# Refining a nanobody against a Vibrionales acetyltransferase

The starting design is a 123-residue nanobody sitting mainly against the strands of a GNAT family N-acetyltransferase from Vibrionales, possibly one domain of it.

Target: MLKIKIDLHKEEISWVTEIRQLNSDILHRHILPKLQHHSYLIDFEFNERESIGTIVSGNGNTLGHFTLL

Starting design: EVQLVESGGGVVQPGGSLRLSCAASGFTVSSAYMYWYRQAAGIERELIASIDISGRTKYVDSVKGRFTISRDNSENTMYLQMNSLRAEDTGLYYCTASVELPGSTEEEYRTYWGQGTLVTVSS

Predicted structure:
């Protein structure tokens, strides 16, 4: 199990959750219900060296970030 | 009431140094997840550094080795020491804190933002 902290910028919330693996489907399930603006075009960028990920919209806007704990 | 106030921004030449401060009130800096973001003109704010409640730090590659995040519990202040500054470091720098929600028994947090302090790196 991996422990991650997810931060949403506009919503001004964050939470810690456990996931079996770091992949788009799992991240979608945790993040989509918390977005105030319902966009189905979100994607994720993750840098293993940094242990930091970015949540991006289809327009290229940054929605938030997540970090491995 | 939670407040974050950044200071220390200014104009500096490439290769120079600045130290940014984030003075906190309404919570103890050692009990929160805290971050530095930067926002260049016309671009979204980007996470650049973090410090967690145990004091572990993380940096994005573009600043690693040049920037150092730290905090001083006696001043209730977080810092960002910026060395070897480059033109691409120009931007508005924000501090943020994830503070645990009152009465929560889960790891859920309210995120607070400062107003930002401007850093301009130009020759």
């Amino acid at each position: 199990m991996l422990k991650i902290k997810i931060d949403l910028h506009k919503e001004e919330i964050s939470w810690v959750t456990e996931i079996r693996q770091l992949n788009s489907d799992i991240l979608h399930r945790h993040i989509l219900p918390k977005l105030q603006h319902h966009s189905y075009l979100i994607d994720f960028e993750f840098n293993e060296r940094e242990s930091i990920g970015t949540i991006v919209s289809g327009n290229g806007n940054t929605l938030g970030h997540f970090t491995l704990l | 009431e939670v407040q974050l106030v950044e200071s220390g921004g200014g104009v500096v030449q490439p290769g120079g140094s600045l130290r940014l401060s984030c003075a906190a009130s309404g919570f103890t800096v050692s009990s929160a997840y805290m971050y530095w973001y930067r926002q260049a003109a016309g671009i979204e704010r980007e996470l650049i550094a973090s410090i967690d409640i145990s004091g572990r730090t993380k940096y994005v590659d573009s600043v690693k080795g040049r920037f150092t995040i730290s905090r001083d519990n006696s001043e209730n202040t977080m810092y960002l020491q910026m060395n070897s500054l480059r033109a691409e470091d120009t931007g508005l720098y924000y501090c943020t804190a994830s503070v645990e929600l009152p009465g929560s028994t889960e790891e859920e947090y309210r995120t607070y933002w400062g107003q930002g302090t401007l850093v301009t790196v130009s020759s």

All structures and binding outcomes here come from computation, and none is measured. Numbering is sequential along each chain, without an antibody scheme. Residues belong to the binder unless labelled as the target's.

In CDR3, Glu107, Tyr109 and Thr111 pair backbone to backbone with target Val16, Ser14 and Glu12. Tyr35 and Ser98 hydrogen-bond to target Lys5 and Asp7, and framework Tyr37 to target His9 and His65. Each design is compared with its parent, the best design so far.

## Design 1

Which direction does binding move with Ser98 to Gly and Thr111 to Glu? Ser98 hydrogen-bonds to target Lys5, Asp7 and Ser14; Thr111 pairs with target Glu12.

Prediction: Sharply downward, with no reliable pose. Glycine lacks the bonding hydroxyl, and glutamate may repel target Glu12.

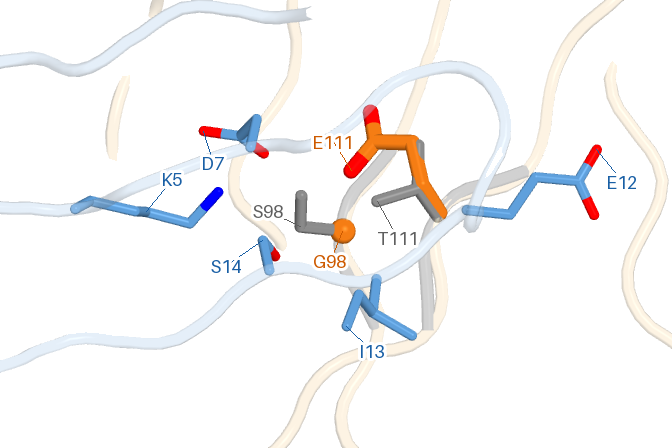
Thr111 to Glu and Ser98 to Gly on the parent's pose, old side chains gray and new orange, with target Lys5, Asp7 and Glu12 in blue. Dashes in these pictures mark polar contacts in a single prediction; a bond that most other predictions lack is treated as absent in the text.

## Design 2

True or false: Ser98 to Gly, Tyr109 to Asn and Thr111 to Tyr would boost affinity. Ser98 and Tyr109 contact target Lys5 and Ser14; Thr111 meets target Glu12.

Prediction: False; affinity falls steeply, and the pose is uncertain. Losing both serine's hydrogen bonds and tyrosine's packing is a plausible cause.

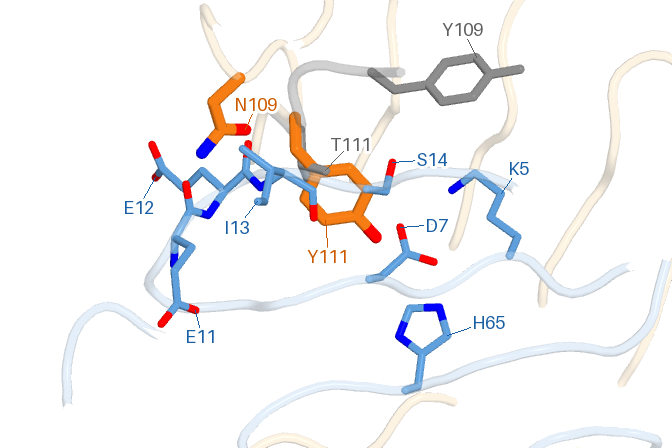
Tyr109 to Asn and Thr111 to Tyr on the parent's pose, near target Glu12 and Ser14.

## Design 3

Should you expect Lys58 to Ser, Tyr109 to Phe and Thr111 to His to boost binding? Lys58 contacts target Ser51, Ile52 and Leu68; the others pair with target Ser14 and Glu12.

Prediction: No, expect a decline. Phe109 adds target Trp15 and Val16, and His111 adds target Asp7 and Ile13, but Ser58 only grazes target Glu50. Losing lysine's reach may outweigh the additions.

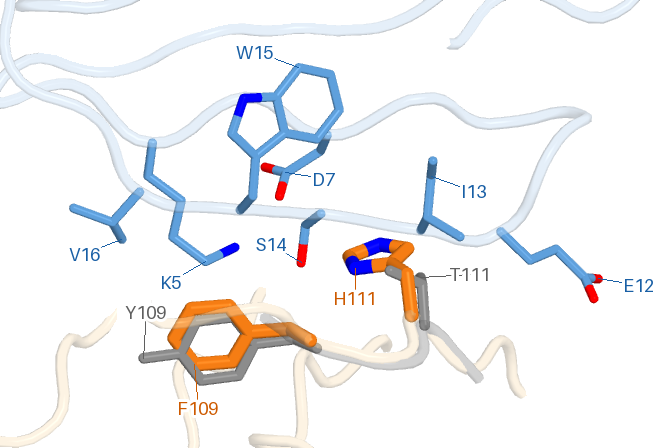
Tyr109 to Phe and Thr111 to His, near target Asp7, Glu12 and Val16.

## Design 4

Up, down or flat: how do Glu107 to Lys, Tyr109 to Arg and Thr111 to Pro affect binding? All three original residues pair with the target strand, and Glu107 salt-bridges target Lys3.

Prediction: Far down, without a dependable pose. Proline cannot donate a backbone hydrogen bond, and the positive charges may repel target Lys3 and Lys5.

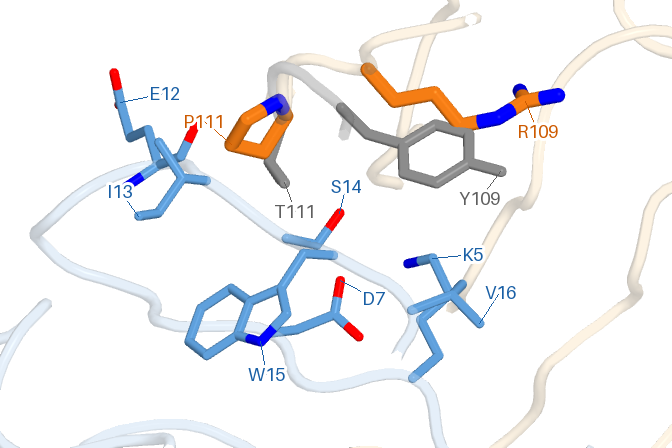
Tyr109 to Arg and Thr111 to Pro on the parent's pose, near target Lys5 and Glu12.

## Design 5

In which direction do Tyr35 to Trp, Arg56 to Leu and Thr111 to Arg push binding? Tyr35 contacts target Lys5, Asp7 and His65; Arg56 brushes target Leu69; Thr111 meets target Glu12.

Prediction: Strongly downward, leaving the placement uncertain. Tryptophan may fit poorly where tyrosine offers a hydroxyl.

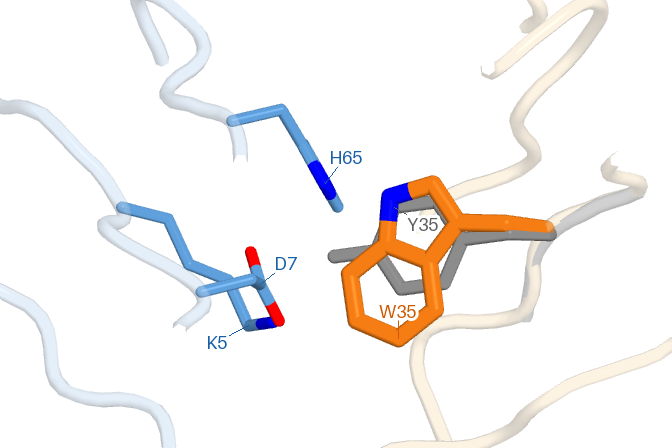
Tyr35 to Trp on the parent's pose, near target Lys5, Asp7 and His65.

## Design 6

Do Ser98 to Asn and Glu107 to Asp gain or lose affinity, and why? Ser98 bonds to target Lys5, Asp7 and Ser14; Glu107 contacts target Lys3 and Val16.

Prediction: The design loses affinity and lacks a trustworthy pose. Both replacements stay polar, so altered reach or bonding geometry may be responsible.

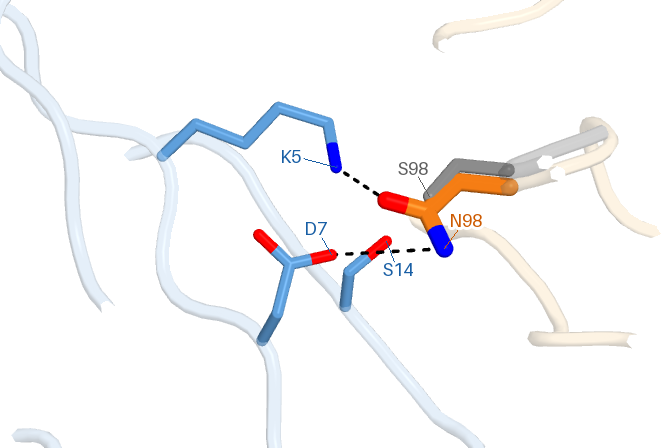
Ser98 to Asn, near target Lys5, Asp7 and Ser14.

## Design 7

Which way does binding move with Tyr35 to Gln, Tyr59 to Met and Ser98 to Glu? Tyr35 and Ser98 share target Lys5 and Asp7; Tyr59 skims target Glu50 and Ile52.

Prediction: Steeply downward, with the pose unresolved. Glutamine gives up aromatic packing, and glutamate may be too long for position 98.

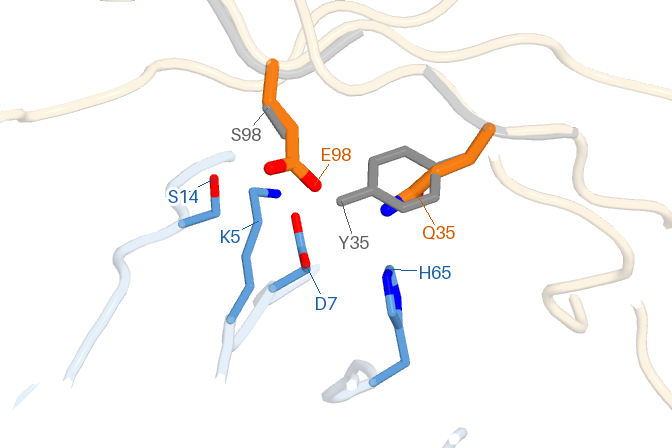
Ser98 to Glu and Tyr35 to Gln on the parent's pose, near target Lys5 and Asp7.

## Design 8

True or false: Tyr33 to Gln and Arg110 to His would raise affinity. Tyr33 rests against target Lys5, and Arg110 salt-bridges target Glu12.

Prediction: False; affinity drops greatly, and no clear pose emerges. Glutamine lacks the ring, and mostly neutral histidine probably cannot keep the bridge.

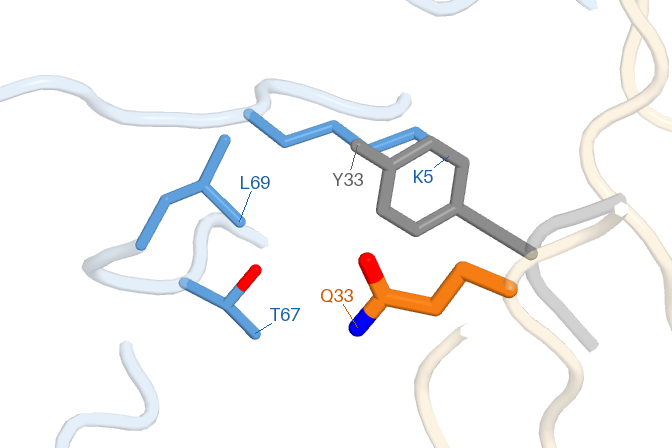
Tyr33 to Gln, near target Lys5, Thr67 and Leu69.

## Design 9

Should you expect Tyr33 to Glu, Tyr59 to Ile and Tyr109 to Val to strengthen binding? Tyr33 and Tyr109 lie against target Lys5; Tyr59 grazes target Glu50 and Ile52.

Prediction: No, expect a large decline, with no reliable placement. Removing two rings near target Lys5 may cost too much packing.

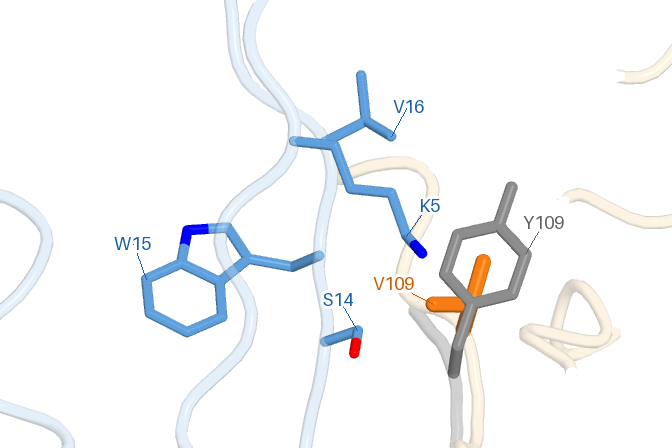
Tyr109 to Val, near target Lys5, Ser14 and Val16.

## Design 10

Up, down or flat: what follows Glu107 to Leu, Glu108 to Thr and Thr111 to Tyr? Glu107 holds target Lys3 and Val16; Glu108 brushes target Ser14, Trp15 and Lys34; Thr111 meets target Glu12.

Prediction: Binding goes down. Tyr111 adds target Asp7 and His9, but Leu107 loses the salt bridge and backbone bond, and Glu44 stops packing against target Thr62. Weaker strand pairing may contribute.

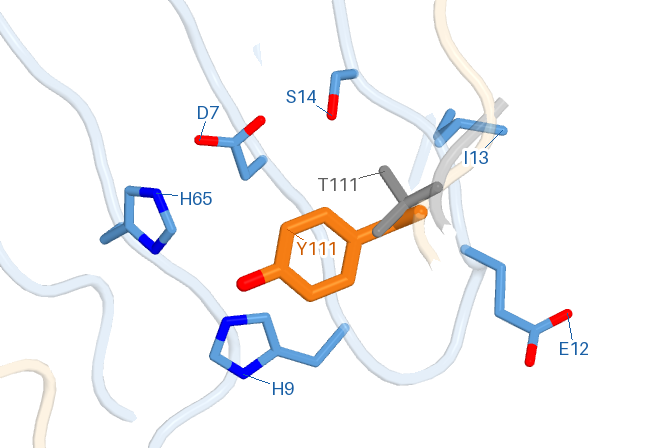
Thr111 to Tyr, near target Asp7, His9 and Glu12.

## Design 11

In which direction do Tyr35 to Arg, Tyr59 to Gly and Thr111 to Lys push binding? Tyr35 bonds to target Lys5 and Asp7; Tyr59 skims target Glu50; Thr111 meets target Glu12.

Prediction: Far downward, with the pose in doubt. Arginine may suit tyrosine's site poorly, and glycine could loosen CDR2.

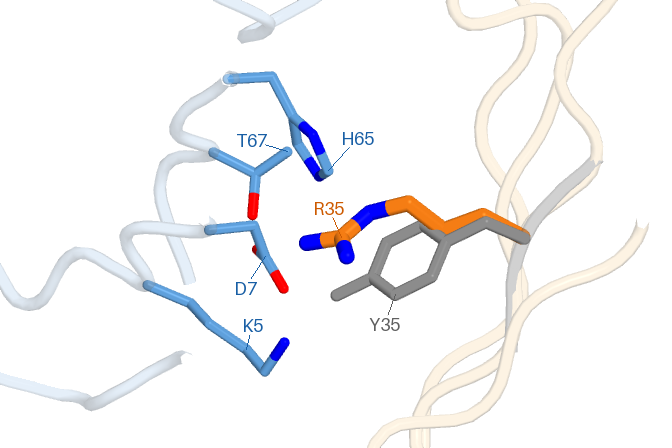
Tyr35 to Arg on the parent's pose, near target Lys5, Asp7 and His65.

## Design 12

Do Tyr35 to Phe, Tyr109 to Leu and Arg110 to Pro gain or lose affinity, and why? Both tyrosines contact target Lys5, while Arg110 bridges to target Glu12.

Prediction: Much affinity is lost, and no dependable pose remains. Phe35 lacks the bonding hydroxyl, and proline may distort the paired CDR3 strand.

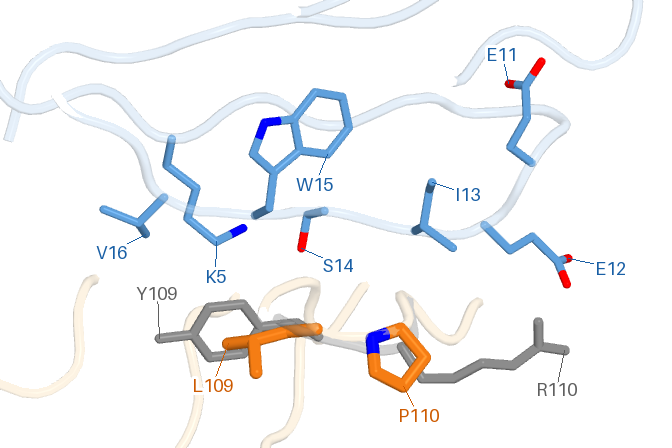
Tyr109 to Leu and Arg110 to Pro on the parent's pose, near target Glu12 and Ser14.

## Design 13

Which direction does binding move with Asp52 to Glu and Arg56 to Thr? Asp52 has no consistent target partner, and Arg56 only brushes target Leu69.

Prediction: Upward. Glu52 now lies against target Leu69, while Thr56 makes no lasting contact. Glutamate's extra methylene may supply the reach, although neither replacement is isolated. Both pass into the new parent.

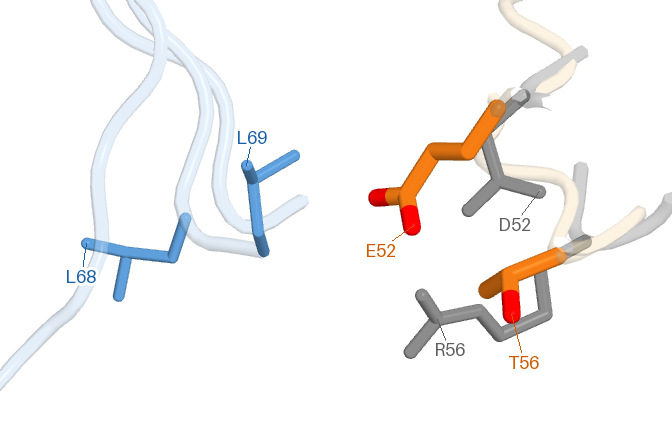
Asp52 to Glu and Arg56 to Thr, near target Leu68 and Leu69.

## Design 14

Up, down or flat: how do Tyr35 to Leu, Tyr59 to Ile and Glu107 to Gln affect binding? Tyr35 contacts target Lys5, Asp7 and His65; Tyr59 skims target Glu50 and Ile52; Glu107 pairs with target Val16.

Prediction: Down. Gln107 keeps its pairing, but Leu35 retains only target His65. The lost hydrogen bonds probably outweigh new contacts from Tyr33 to target Val16 and from Glu108 to target Lys34.

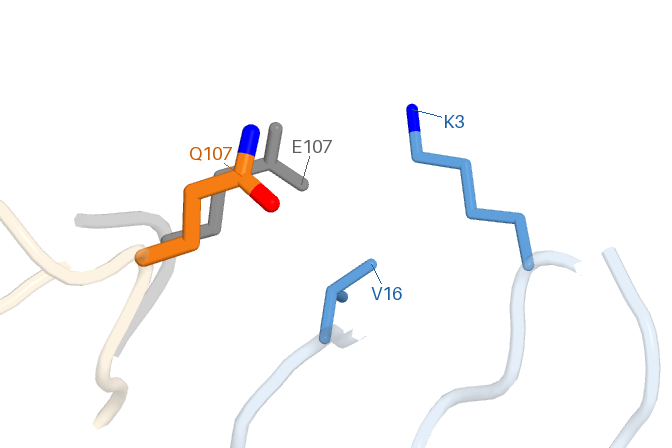
Glu107 to Gln, near target Lys3 and Val16.

## Design 15

True or false: Glu52 to Ile, Glu106 to Phe and Thr111 to Phe would boost affinity. Glu52 touches target Leu69, Glu106 has no regular partner, and Thr111 meets target Glu12.

Prediction: False; affinity falls sharply. The pose is too uncertain for contacts to explain why.

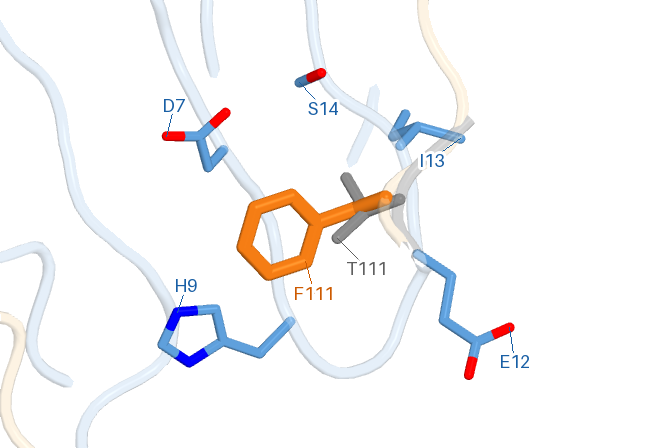
Thr111 to Phe, near target Asp7, His9 and Glu12.

## Design 16

Should you expect Tyr33 to Phe, Glu108 to Leu and Tyr109 to Phe to boost binding? Tyr33 touches target Lys5 and Leu69; Glu108 grazes target Ser14, Trp15 and Lys34; Tyr109 contacts target Lys5 and Ser14.

Prediction: Yes, a boost is likely. Phe33 keeps its partners and Leu108 stays peripheral. Phe109 trades target Lys5 for target Val16 while preserving its backbone bond. Nonpolar packing may help, though no single replacement earns the credit. All three carry forward.

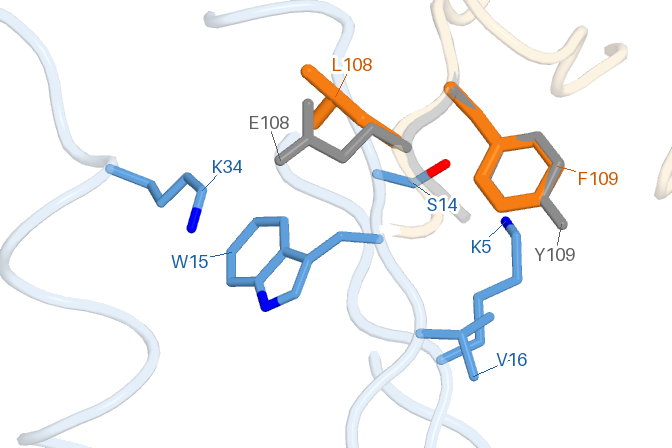
Tyr109 to Phe and Glu108 to Leu, near target Ser14, Trp15 and Val16.

## Design 17

In which direction do Tyr35 to Phe, Glu52 to Arg and Lys58 to Val push binding? Tyr35 bonds to target Lys5 and Asp7; Glu52 touches target Leu69; Lys58 bonds to the backbone of target Leu68.

Prediction: Steeply downward, without a reliable pose. Phenylalanine and valine cannot make those side-chain hydrogen bonds, which likely contributes.

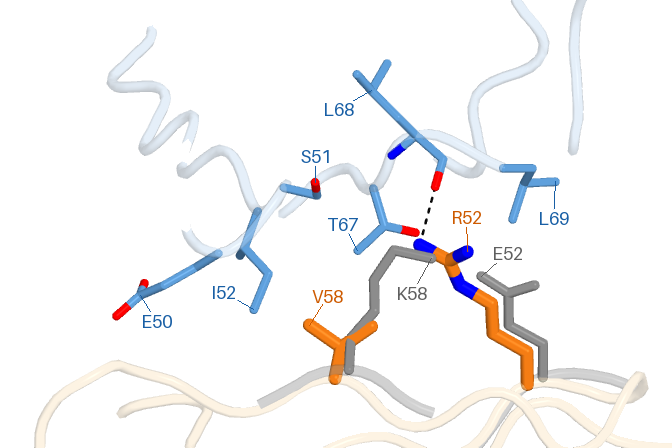
Lys58 to Val and Glu52 to Arg, near target Ile52, Leu68 and Leu69.

## Design 18

Do Glu52 to Asp, Glu100 to Arg and Leu108 to Ile gain or lose affinity, and why? Glu52 rests on target Leu69, Glu100 has no consistent partner, and Leu108 skims target Ser14 and Trp15.

Prediction: The design loses affinity. Asp52 only grazes target Leu69, while contacts at the other two positions are unchanged. This again suggests that length matters at position 52.

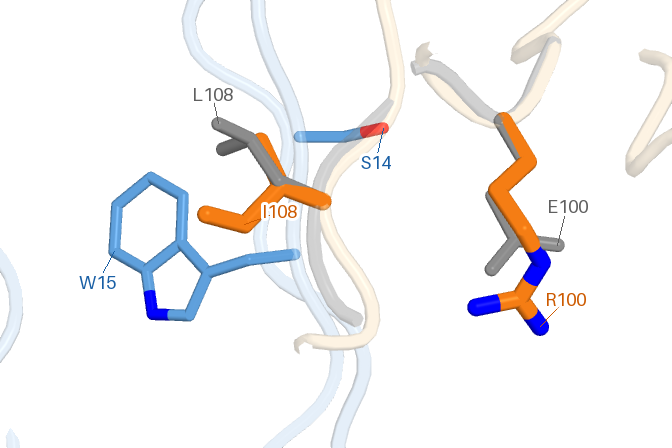
Leu108 to Ile and Glu100 to Arg, with target Ser14 and Trp15.

## Design 19

Which way does binding move with Thr56 to Arg, Ser98 to Asp and Glu100 to Arg? Of these, only Ser98 consistently contacts the target, at its Lys5, Asp7 and Ser14.

Prediction: Upward. Asp98 salt-bridges target Lys5 and bonds to target Ser14, perhaps outweighing repulsion from target Asp7. Arg56 makes only glancing contacts, and Arg100 none that persist. Elsewhere, Lys58 gains a hydrogen bond to target Thr67 and Lys64 a salt bridge to target Glu50, while Leu47, Lys58 and Val60 lose some packing, so the cause is uncertain. All three replacements are kept.

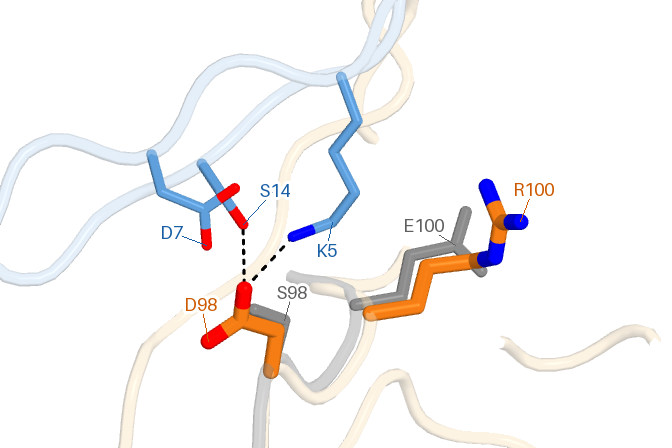
Ser98 to Asp and Glu100 to Arg, with target Lys5, Asp7 and Ser14.

## The resulting nanobody

Design 19 is the overall best, with a confidently modelled interface and far better predicted binding than the start. It carries Tyr33 to Phe, Asp52 to Glu, Ser98 to Asp, Glu100 to Arg, Glu108 to Leu and Tyr109 to Phe. Position 56 is back to arginine.

Final design: EVQLVESGGGVVQPGGSLRLSCAASGFTVSSAFMYWYRQAAGIERELIASIEISGRTKYVDSVKGRFTISRDNSENTMYLQMNSLRAEDTGLYYCTADVRLPGSTEELFRTYWGQGTLVTVSS

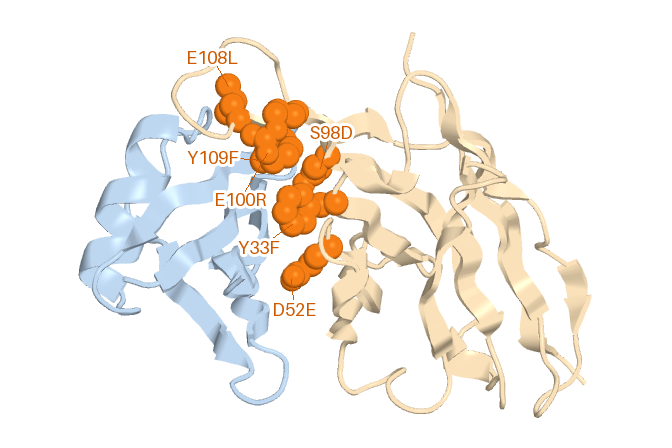
The final complex, target pale blue and binder pale orange, with side chains that differ from the start as orange spheres.

## What this target wants

Every design combines replacements, so preferences at single positions are inferences. The predictions favor a CDR3 whose positions 107, 109 and 111 pair with the backbone of target Val16, Ser14 and Glu12, carrying glutamate, an aromatic ring and threonine respectively.

Around target Lys5, they favor a ring at 33, tyrosine with its hydroxyl at 35, and a short hydrogen-bonding side chain at 98, either serine or the best design's aspartate. At the target's C-terminal end, they favor the reach of Glu52 and Lys58. Framework Tyr37, Glu44, Asp61 and Lys64 supply further polar contacts, though replacements there are untested.

The predictions argue against replacing Tyr35, Glu107 or Thr111, removing the rings at 33 and 109, shortening Glu52 or Lys58, putting glycine, asparagine or glutamate at 98, and introducing proline into the paired CDR3 strand.